# Recognizing a helical surface on a mycobacterial regulator with a nanobody

Two leucines lie among glutamines, arginines and a glutamate at this largely helical site on an AfsR/SARP family transcriptional regulator from *Mycobacterium ulcerans*. A binder must cover the exposed hydrocarbon while offering partners to the polar groups that it displaces from water. All structures and effects on binding described here come from computation rather than experiment.

Target sequence: GRPYSAINELEELATEHPYHEPLWVPLITAYYVAERQLDALNACRQLTRSLAEDLGIAPGPTIRALQEQILRQEPPNVTEAAQLHAHRTIAALQKL

Starting binder, a 112-residue nanobody: EVQLVESGGGLVQAGGSLRLSCVASGITLEDRVLAWYRQPPGNERDWVATIMDDSIVYADSVKGRFTVSRDNAKNTLYLQMNSLEPEDTATYYCWDRNTNIWGQGTLVTVSS

Predicted starting complex, target first:
């Protein structure tokens, strides 16, 4: 079988609680681990825009650090280290 | 139809500066994740910097010497390169992550 994606559950929760950054962190991480890096970055962008437009605030340091980490790992320089990091993050998602 | 065209490369002495441009057509650069890469002669293509919105990250080897900027009105991405060293010699490419389109590259040669 296939586990249904924690992504689907996290997407629903983030829709219901669009400003709750602790829900966005695992969602963005799950996109990144799933090799959906553009989806991960678009989620960062969506959260940032919503916080700025609706609440007049910026994302906290955890979201900013995650975005920076994703931006530094561009596809043309794929390495064994990047693949190992993704596998470790997938294992962490199984505890959600 | 979607094209990225780099320019501004050339021969420069060590310690010098160059500004590279990447002009886009067929897409609008606003709201995109854009990057500069470089390929030294005989080596693999290395990441240089990435920009998304107001966020810019640099490779450690160029931090403090290179600056990325974007002019949305001109649909152009820039790379300002200062304090150039011979190790910066490479073909420089811009890349749009959203479309996975690369430019043709512009050669920068830094002489000692």
């Amino acid at each position: 079988g296939r586990p249904y994606s924690a992504i689907n559950e996290l997407e629903e929760l983030a829709t219901e609680h669009p400003y709750h950054e602790p829900l966005w962190v695992p969602l963005i991480t799950a996109y990144y681990v799933a090799e959906r890096q553009l989806d991960a970055l678009n989620a960062c962008r969506q959260l940032t825009r919503s916080l700025a437009e609706d609440l007049g605030i910026a994302p906290g340091p955890t979201i900013r650090a995650l975005q920076e980490q994703i931006l530094r790992q561009e596809p043309p320089n794929v390495t064994e280290a990047a693949q190992l990091h993704a596998h470790r993050t997938i294992a962490a998602l199984q505890k959600l | 139809e979607v094209q990225l065209v780099e320019s501004g490369g050339g021969l420069v002495q060590a310690g010098g500066s160059l500004r590279l441009s990447c002009v886009a057509s067929g897409i609008t650069l606003e709201d995109r994740v854009l990057a500069w890469y470089r390929q030294p002669p005989g080596n693999e293509r290395d990441w240089v910097a990435t920009i998304m919105d107001d966020s810019i990250v640099y490779a450690d080897s160029v931090k403090g010497r290179f600056t990325v900027s974007r002019d949305n009105a001109k649909n152009t991405l820039y790379l300002q390169m200062n304090s150039l060293e011979p190790e910066d010699t490479a073909t420089y490419y811009c890349w749009d992550r959203n479309t996975n389109i690369w430019g043709q590259g512009t050669l920068v040669t830094v002489s000692s």

Residues are numbered sequentially along each chain, not by an antibody convention. In the starting model, binder Met52 in CDR2 lies against target Leu41, Arg45, Gln67 and Leu71, and binder Thr50 hydrogen-bonds to the Leu71 backbone. Binder Asp53 and Asp60 form salt bridges with target Arg45 and Arg72, respectively. Each trial modifies the parent, meaning the best design so far.

## 1. Asp54→Glu + Ser55→Thr

The binder is altered by Asp54→Glu + Ser55→Thr. Its predicted grip on the target stays about the same, and the parent is retained. Neither acid at CDR2 position 54 makes a steady contact. Thr55 preserves serine's hydrogen bond to target Gln67 and adds packing against Leu71, without evident benefit.

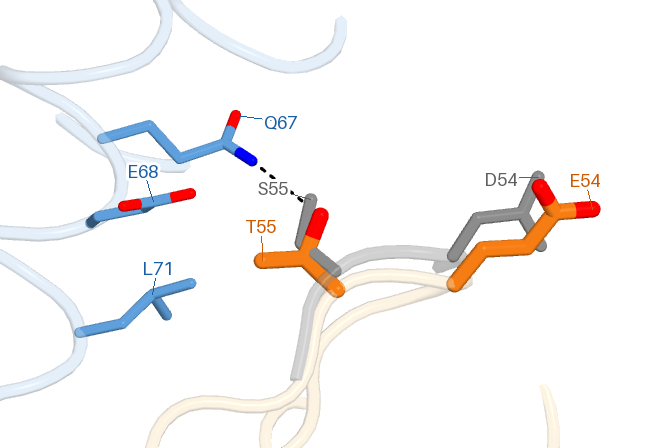
Ser55→Thr and Asp54→Glu near target Gln67, Glu68 and Leu71, with old side chains gray, new ones orange and target residues blue. Here and below, any dashes link polar atoms that lie close in one sampled model; only those that persist from model to model count as bonds in the text.

## 2. Val33→Thr + Val57→Asn + Trp95→His

If Val33→Thr + Val57→Asn + Trp95→His is made, binding is predicted to be far poorer, with no reliable pose. In the parent, Val33 in CDR1 rests on target Leu41, and Val57 in CDR2 on Glu68, Leu71 and Arg72. Trp95 in CDR3 has no steady contact. Making both valines polar plausibly spoils the covering of the leucines, but the three effects cannot be separated.

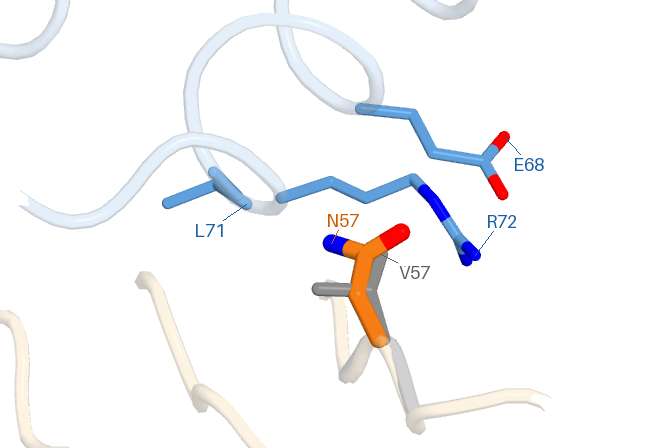
Val57→Asn, overlaid on the parent's pose, with target Glu68, Leu71 and Arg72.

## 3. Arg32→Asp + Val33→His

Introducing Arg32→Asp + Val33→His greatly decreases predicted affinity and leaves the binder's placement uncertain. Arg32 in CDR1 only grazes target Arg45, so it has little contact to lose. A polar ring in place of valine against Leu41 is the likelier cause, though the charge reversal may contribute.

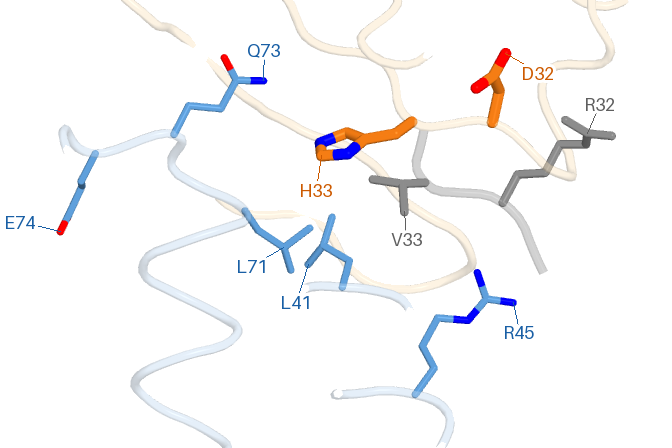
Val33→His and Arg32→Asp, with target residues including Leu41, Arg45 and Leu71.

## 4. Val33→Gln + Val57→Arg

The Val33→Gln + Val57→Arg pair severely compromises modelled affinity, and no dependable complex emerges. Both compact hydrocarbon side chains become long and polar. Arg57 would also bring positive charge next to target Arg72, although nearby Glu68 could compensate. Either substitution might be responsible.

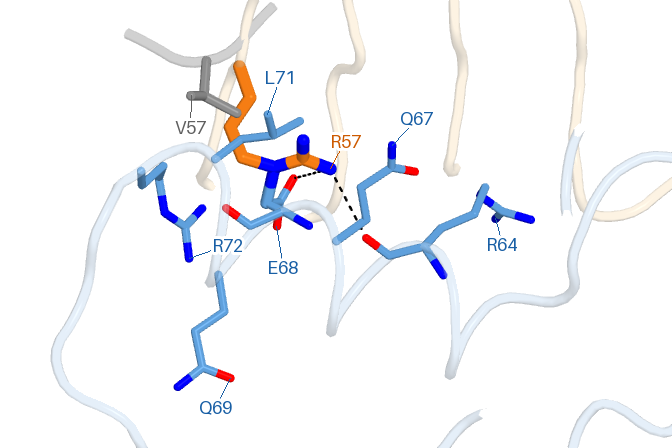
Val57→Arg, with target residues including Glu68, Leu71 and Arg72.

## 5. Arg32→Ile

The binder receives Arg32→Ile alone. Its computed grip is essentially unchanged, so the parent stands. The marginal contact with target Arg45 disappears, and isoleucine finds no steady partner. Position 32 apparently does not need its positive charge.

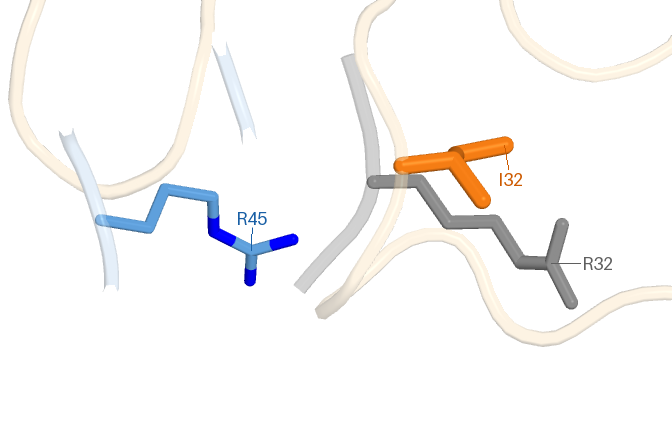
Arg32→Ile beside target Arg45.

## 6. Val33→Ile + Asp53→Tyr + Ser55→Asp

With Val33→Ile + Asp53→Tyr + Ser55→Asp, binding is expected to be much poorer, and the pose is unresolved. Tyrosine cannot reproduce the salt bridge from Asp53 to target Arg45. Aspartate puts a charge where Ser55 hydrogen-bonds to Gln67, and isoleucine adds bulk against Leu41. The loss cannot be assigned to any one of them.

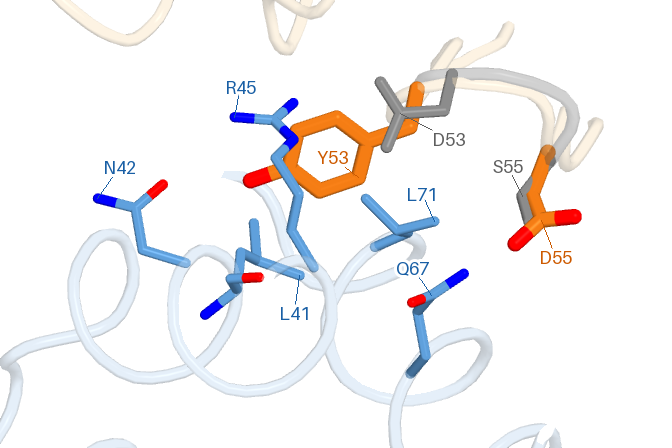
Ser55→Asp and Asp53→Tyr, overlaid on the parent's pose, with target residues including Arg45, Gln67 and Leu71.

## 7. Val33→Asn

Introducing Val33→Asn sharply lowers predicted affinity, and the model settles on no trustworthy pose. Here a change at position 33 suffices by itself. Asparagine is close to valine in size, but its amide needs hydrogen bonds that the side chain of target Leu41 cannot supply, which probably makes it costly to bury.

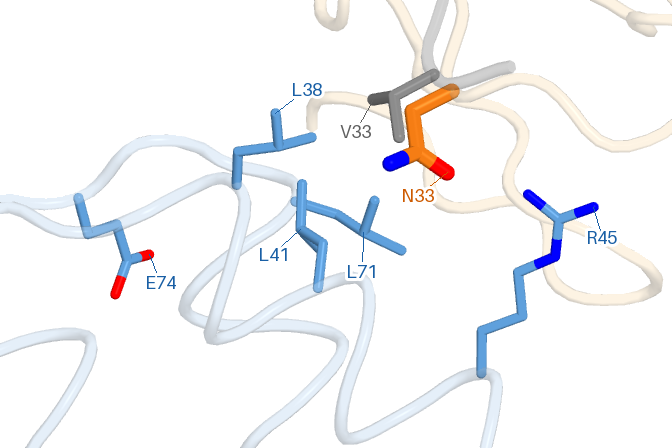
Val33→Asn, with target residues including Leu38, Leu41 and Arg45.

## 8. Arg97→Phe

The Arg97→Phe substitution boosts predicted affinity, and this design becomes the parent. Arg97 in CDR3 hydrogen-bonds to target Gln37, whereas phenylalanine packs against Gln37, Leu41 and Gln73. Elsewhere, binder Trp47 gains contact with target Gln73 and binder Asn98 with Leu38, while Ser55 loses its hydrogen bond to Gln67. An uncharged residue may let this side of the nanobody settle closer, outweighing the lost hydrogen bonds.

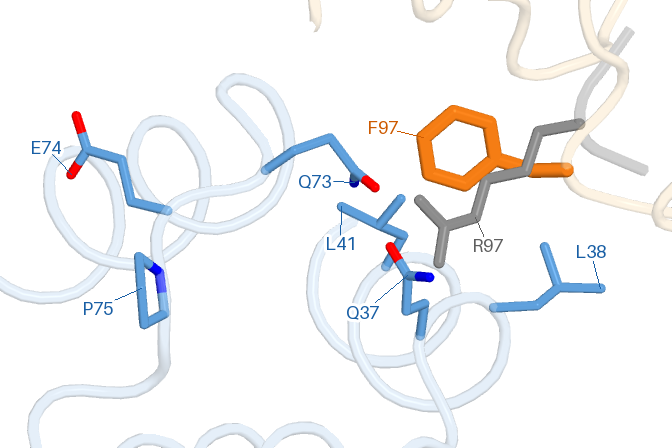
Arg97→Phe, with target residues including Gln37, Leu41 and Gln73.

## 9. Val33→Phe

The new parent is altered by Val33→Phe. Its predicted grip is greatly loosened, with no credible pose. Phenylalanine is hydrophobic, so polarity cannot be the only constraint at position 33. The ring is probably too large for the space that valine fills against target Leu41.

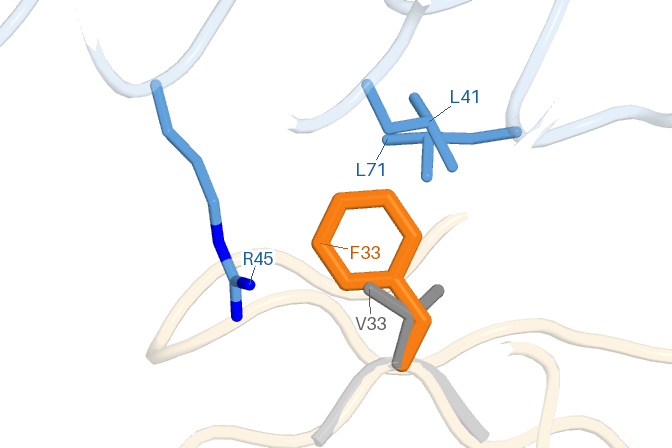
Val33→Phe, overlaid on the parent's pose, with target Leu41, Arg45 and Leu71.

## 10. Arg32→Asn + Val57→Ala + Asn98→Asp

If Arg32→Asn + Val57→Ala + Asn98→Asp is made, computed binding is far weaker and the placement unreliable. Alanine removes two methyl groups from the residue covering target Leu71 and Arg72, and Asp98 puts a charge where asparagine touches Leu38. Both are plausible liabilities. Position 32, which has already tolerated isoleucine, is less suspect.

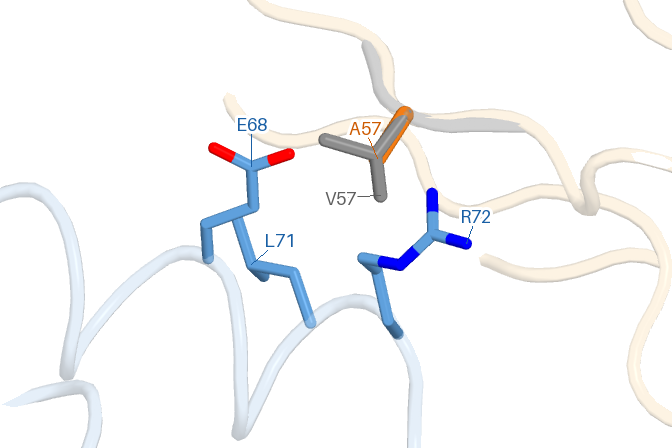
Val57→Ala, overlaid on the parent's pose, with target Glu68, Leu71 and Arg72.

## 11. Asp53→Ser + Tyr58→Ile + Asn98→Met

Introducing Asp53→Ser + Tyr58→Ile + Asn98→Met markedly reduces predicted affinity, and no convincing complex forms. Serine gives up the salt bridge to target Arg45. Tyr58 binds Arg72 through its backbone, which isoleucine could in principle also do, while methionine lengthens the side chain facing Leu38. The missing salt bridge is a suspect shared with trial 6, but neither trial isolates it.

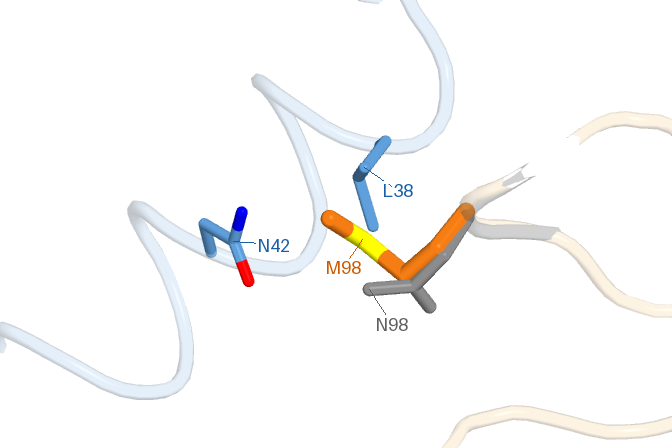
Asn98→Met, overlaid on the parent's pose, with target Leu38 and Asn42.

## 12. Val33→Thr

The Val33→Thr substitution badly compromises modelled affinity and leaves no reliable pose. Threonine has nearly the shape of valine, with a hydroxyl replacing one methyl. Together with the asparagine and phenylalanine results, this suggests that target Leu41 calls for a partner that is both compact and nonpolar.

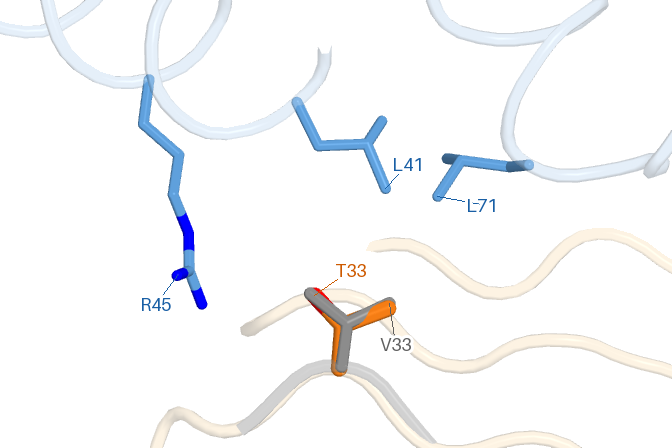
Val33→Thr, overlaid on the parent's pose, with target Leu41, Arg45 and Leu71.

## 13. Tyr58→Glu + Phe97→Val

The binder is altered by Tyr58→Glu + Phe97→Val. Its predicted grip tightens, and both substitutions are carried forward. Glu58 keeps the backbone hydrogen bond to target Arg72. Val97 still touches target Gln37 but no longer Leu41 or Gln73, and binder Tyr37 now packs against Gln73.

The aromatic ring at 97 is evidently dispensable. A negative charge near Arg72 might help, but Glu58 shows no salt bridge, and the contacts do not reveal which substitution brings the gain.

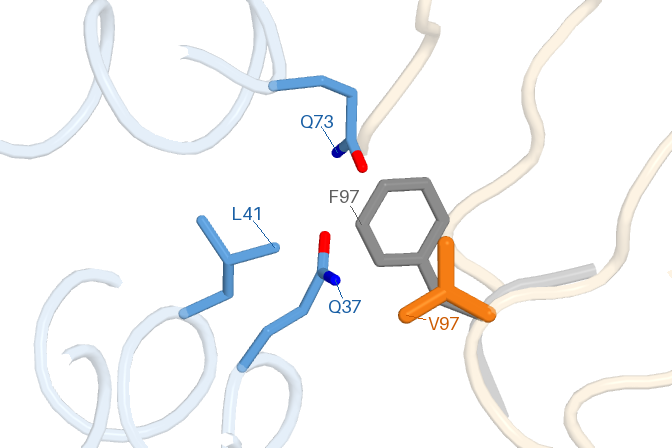
Phe97→Val, with target Gln37, Leu41 and Gln73.

## 14. Ser55→Leu

If Ser55→Leu is made, binding is predicted to be comparable, and the parent is kept. In this parent, serine only brushes target Gln67 and Leu71, whereas leucine packs against Leu71. As with threonine in trial 1, extra hydrocarbon here brings no clear return, perhaps because binder Thr50, Met52 and Val57 already cover that leucine.

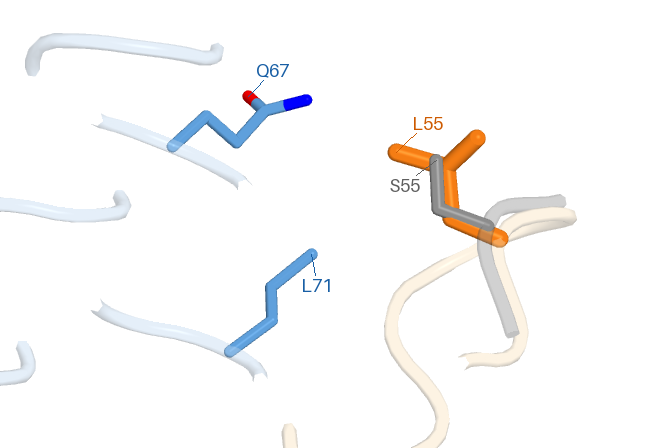
Ser55→Leu beside target Gln67 and Leu71.

## 15. Arg32→Gln + Val97→Gln + Thr99→Asn

Introducing Arg32→Gln + Val97→Gln + Thr99→Asn increases predicted affinity, giving a new parent. Gln97 trades valine's contact with target Gln37 for packing on Leu38 and a hydrogen bond to Gln73. Binder Tyr37 loses its packing and a hydrogen bond with Gln73, while Ser55 regains its bond to Gln67.

Glutamine suits such a mixed surface, with methylenes for a leucine and an amide for another amide. Neither Gln32 nor Asn99 contacts the target steadily, so position 97 is the likeliest source of the gain, though it is not tested alone.

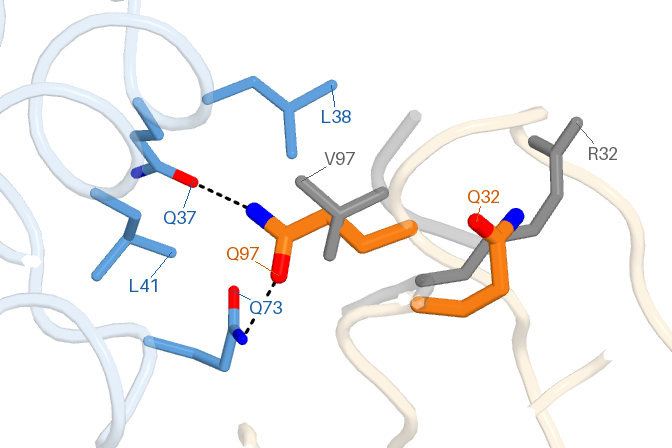
Val97→Gln and Arg32→Gln, with target Gln37, Leu38, Leu41 and Gln73.

## 16. Val57→Asn

The Val57→Asn substitution drastically lowers predicted affinity, and the pose becomes uncertain. Unlike in trial 2, it acts alone. Valine lies against target Leu71 and the flanking Glu68 and Arg72, presumably using the hydrocarbon stems of those charged residues. An amide would be a poor match for that surface, a reading consistent with the losses in the designs containing Arg57 or Ala57.

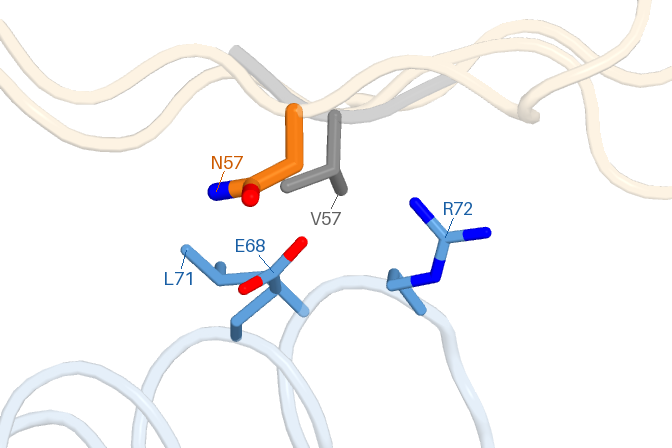
Val57→Asn, with target Glu68, Leu71 and Arg72.

## 17. Asp31→Glu

The binder is altered by Asp31→Glu. Its computed grip remains much as it was, and the parent is retained. This CDR1 position keeps its backbone hydrogen bond to target Arg45, and the longer side chain adds a salt bridge to Arg49. Water competes strongly for exposed ion pairs, which may explain why this one gives no clear advantage.

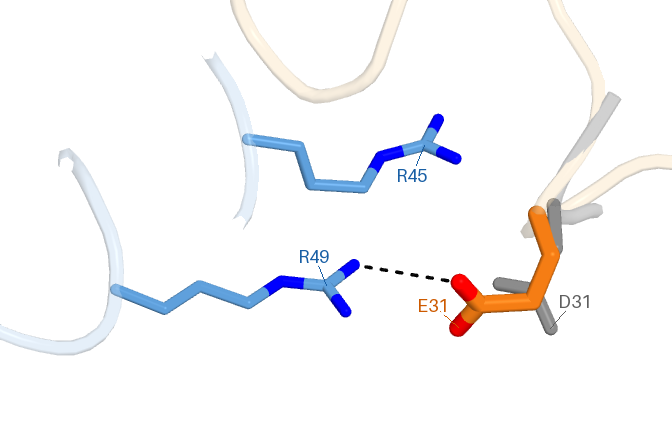
Asp31→Glu, with target Arg45 and Arg49.

## 18. What the target asks of a binder

The best design comes from trial 15 and differs from the start by Arg32→Gln + Tyr58→Glu + Arg97→Gln + Thr99→Asn. It is predicted to bind far better than the starting nanobody, although confidence in its modelled interface is only moderate.

Final sequence: EVQLVESGGGLVQAGGSLRLSCVASGITLEDQVLAWYRQPPGNERDWVATIMDDSIVEADSVKGRFTVSRDNAKNTLYLQMNSLEPEDTATYYCWDQNNNIWGQGTLVTVSS

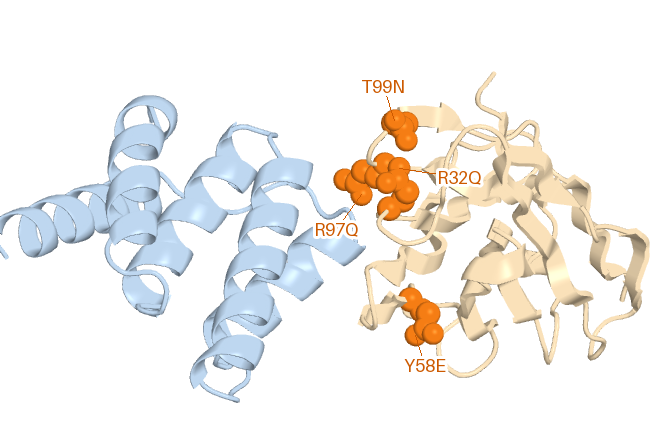
The whole final complex, with the target pale blue, the binder pale orange and side chains that differ from the start as orange spheres.

The predictions favor compact hydrocarbon over the target's leucines, with binder Val33 on Leu41 and Val57 on Leu71. Met52 spans both leucines and, like Thr50 and Trp47, is a constant of the interface whose replacement is untested.

The favored designs also keep binder Asp53 and Asp60 paired with target Arg45 and Arg72, though the worth of each salt bridge is not isolated. Positions 31 and 58 reach those arginines through the backbone and can change side chain. At 97 the predictions favor an uncharged residue, and the best design has a glutamine spanning target Leu38 and Gln73.

Binder positions 32, 54 and 55 tolerate some variation, but extra packing at 55 or an added salt bridge at 31 offers no clear predicted gain. The changes most clearly to avoid are polarity at 33 or 57 and aromatic bulk at 33.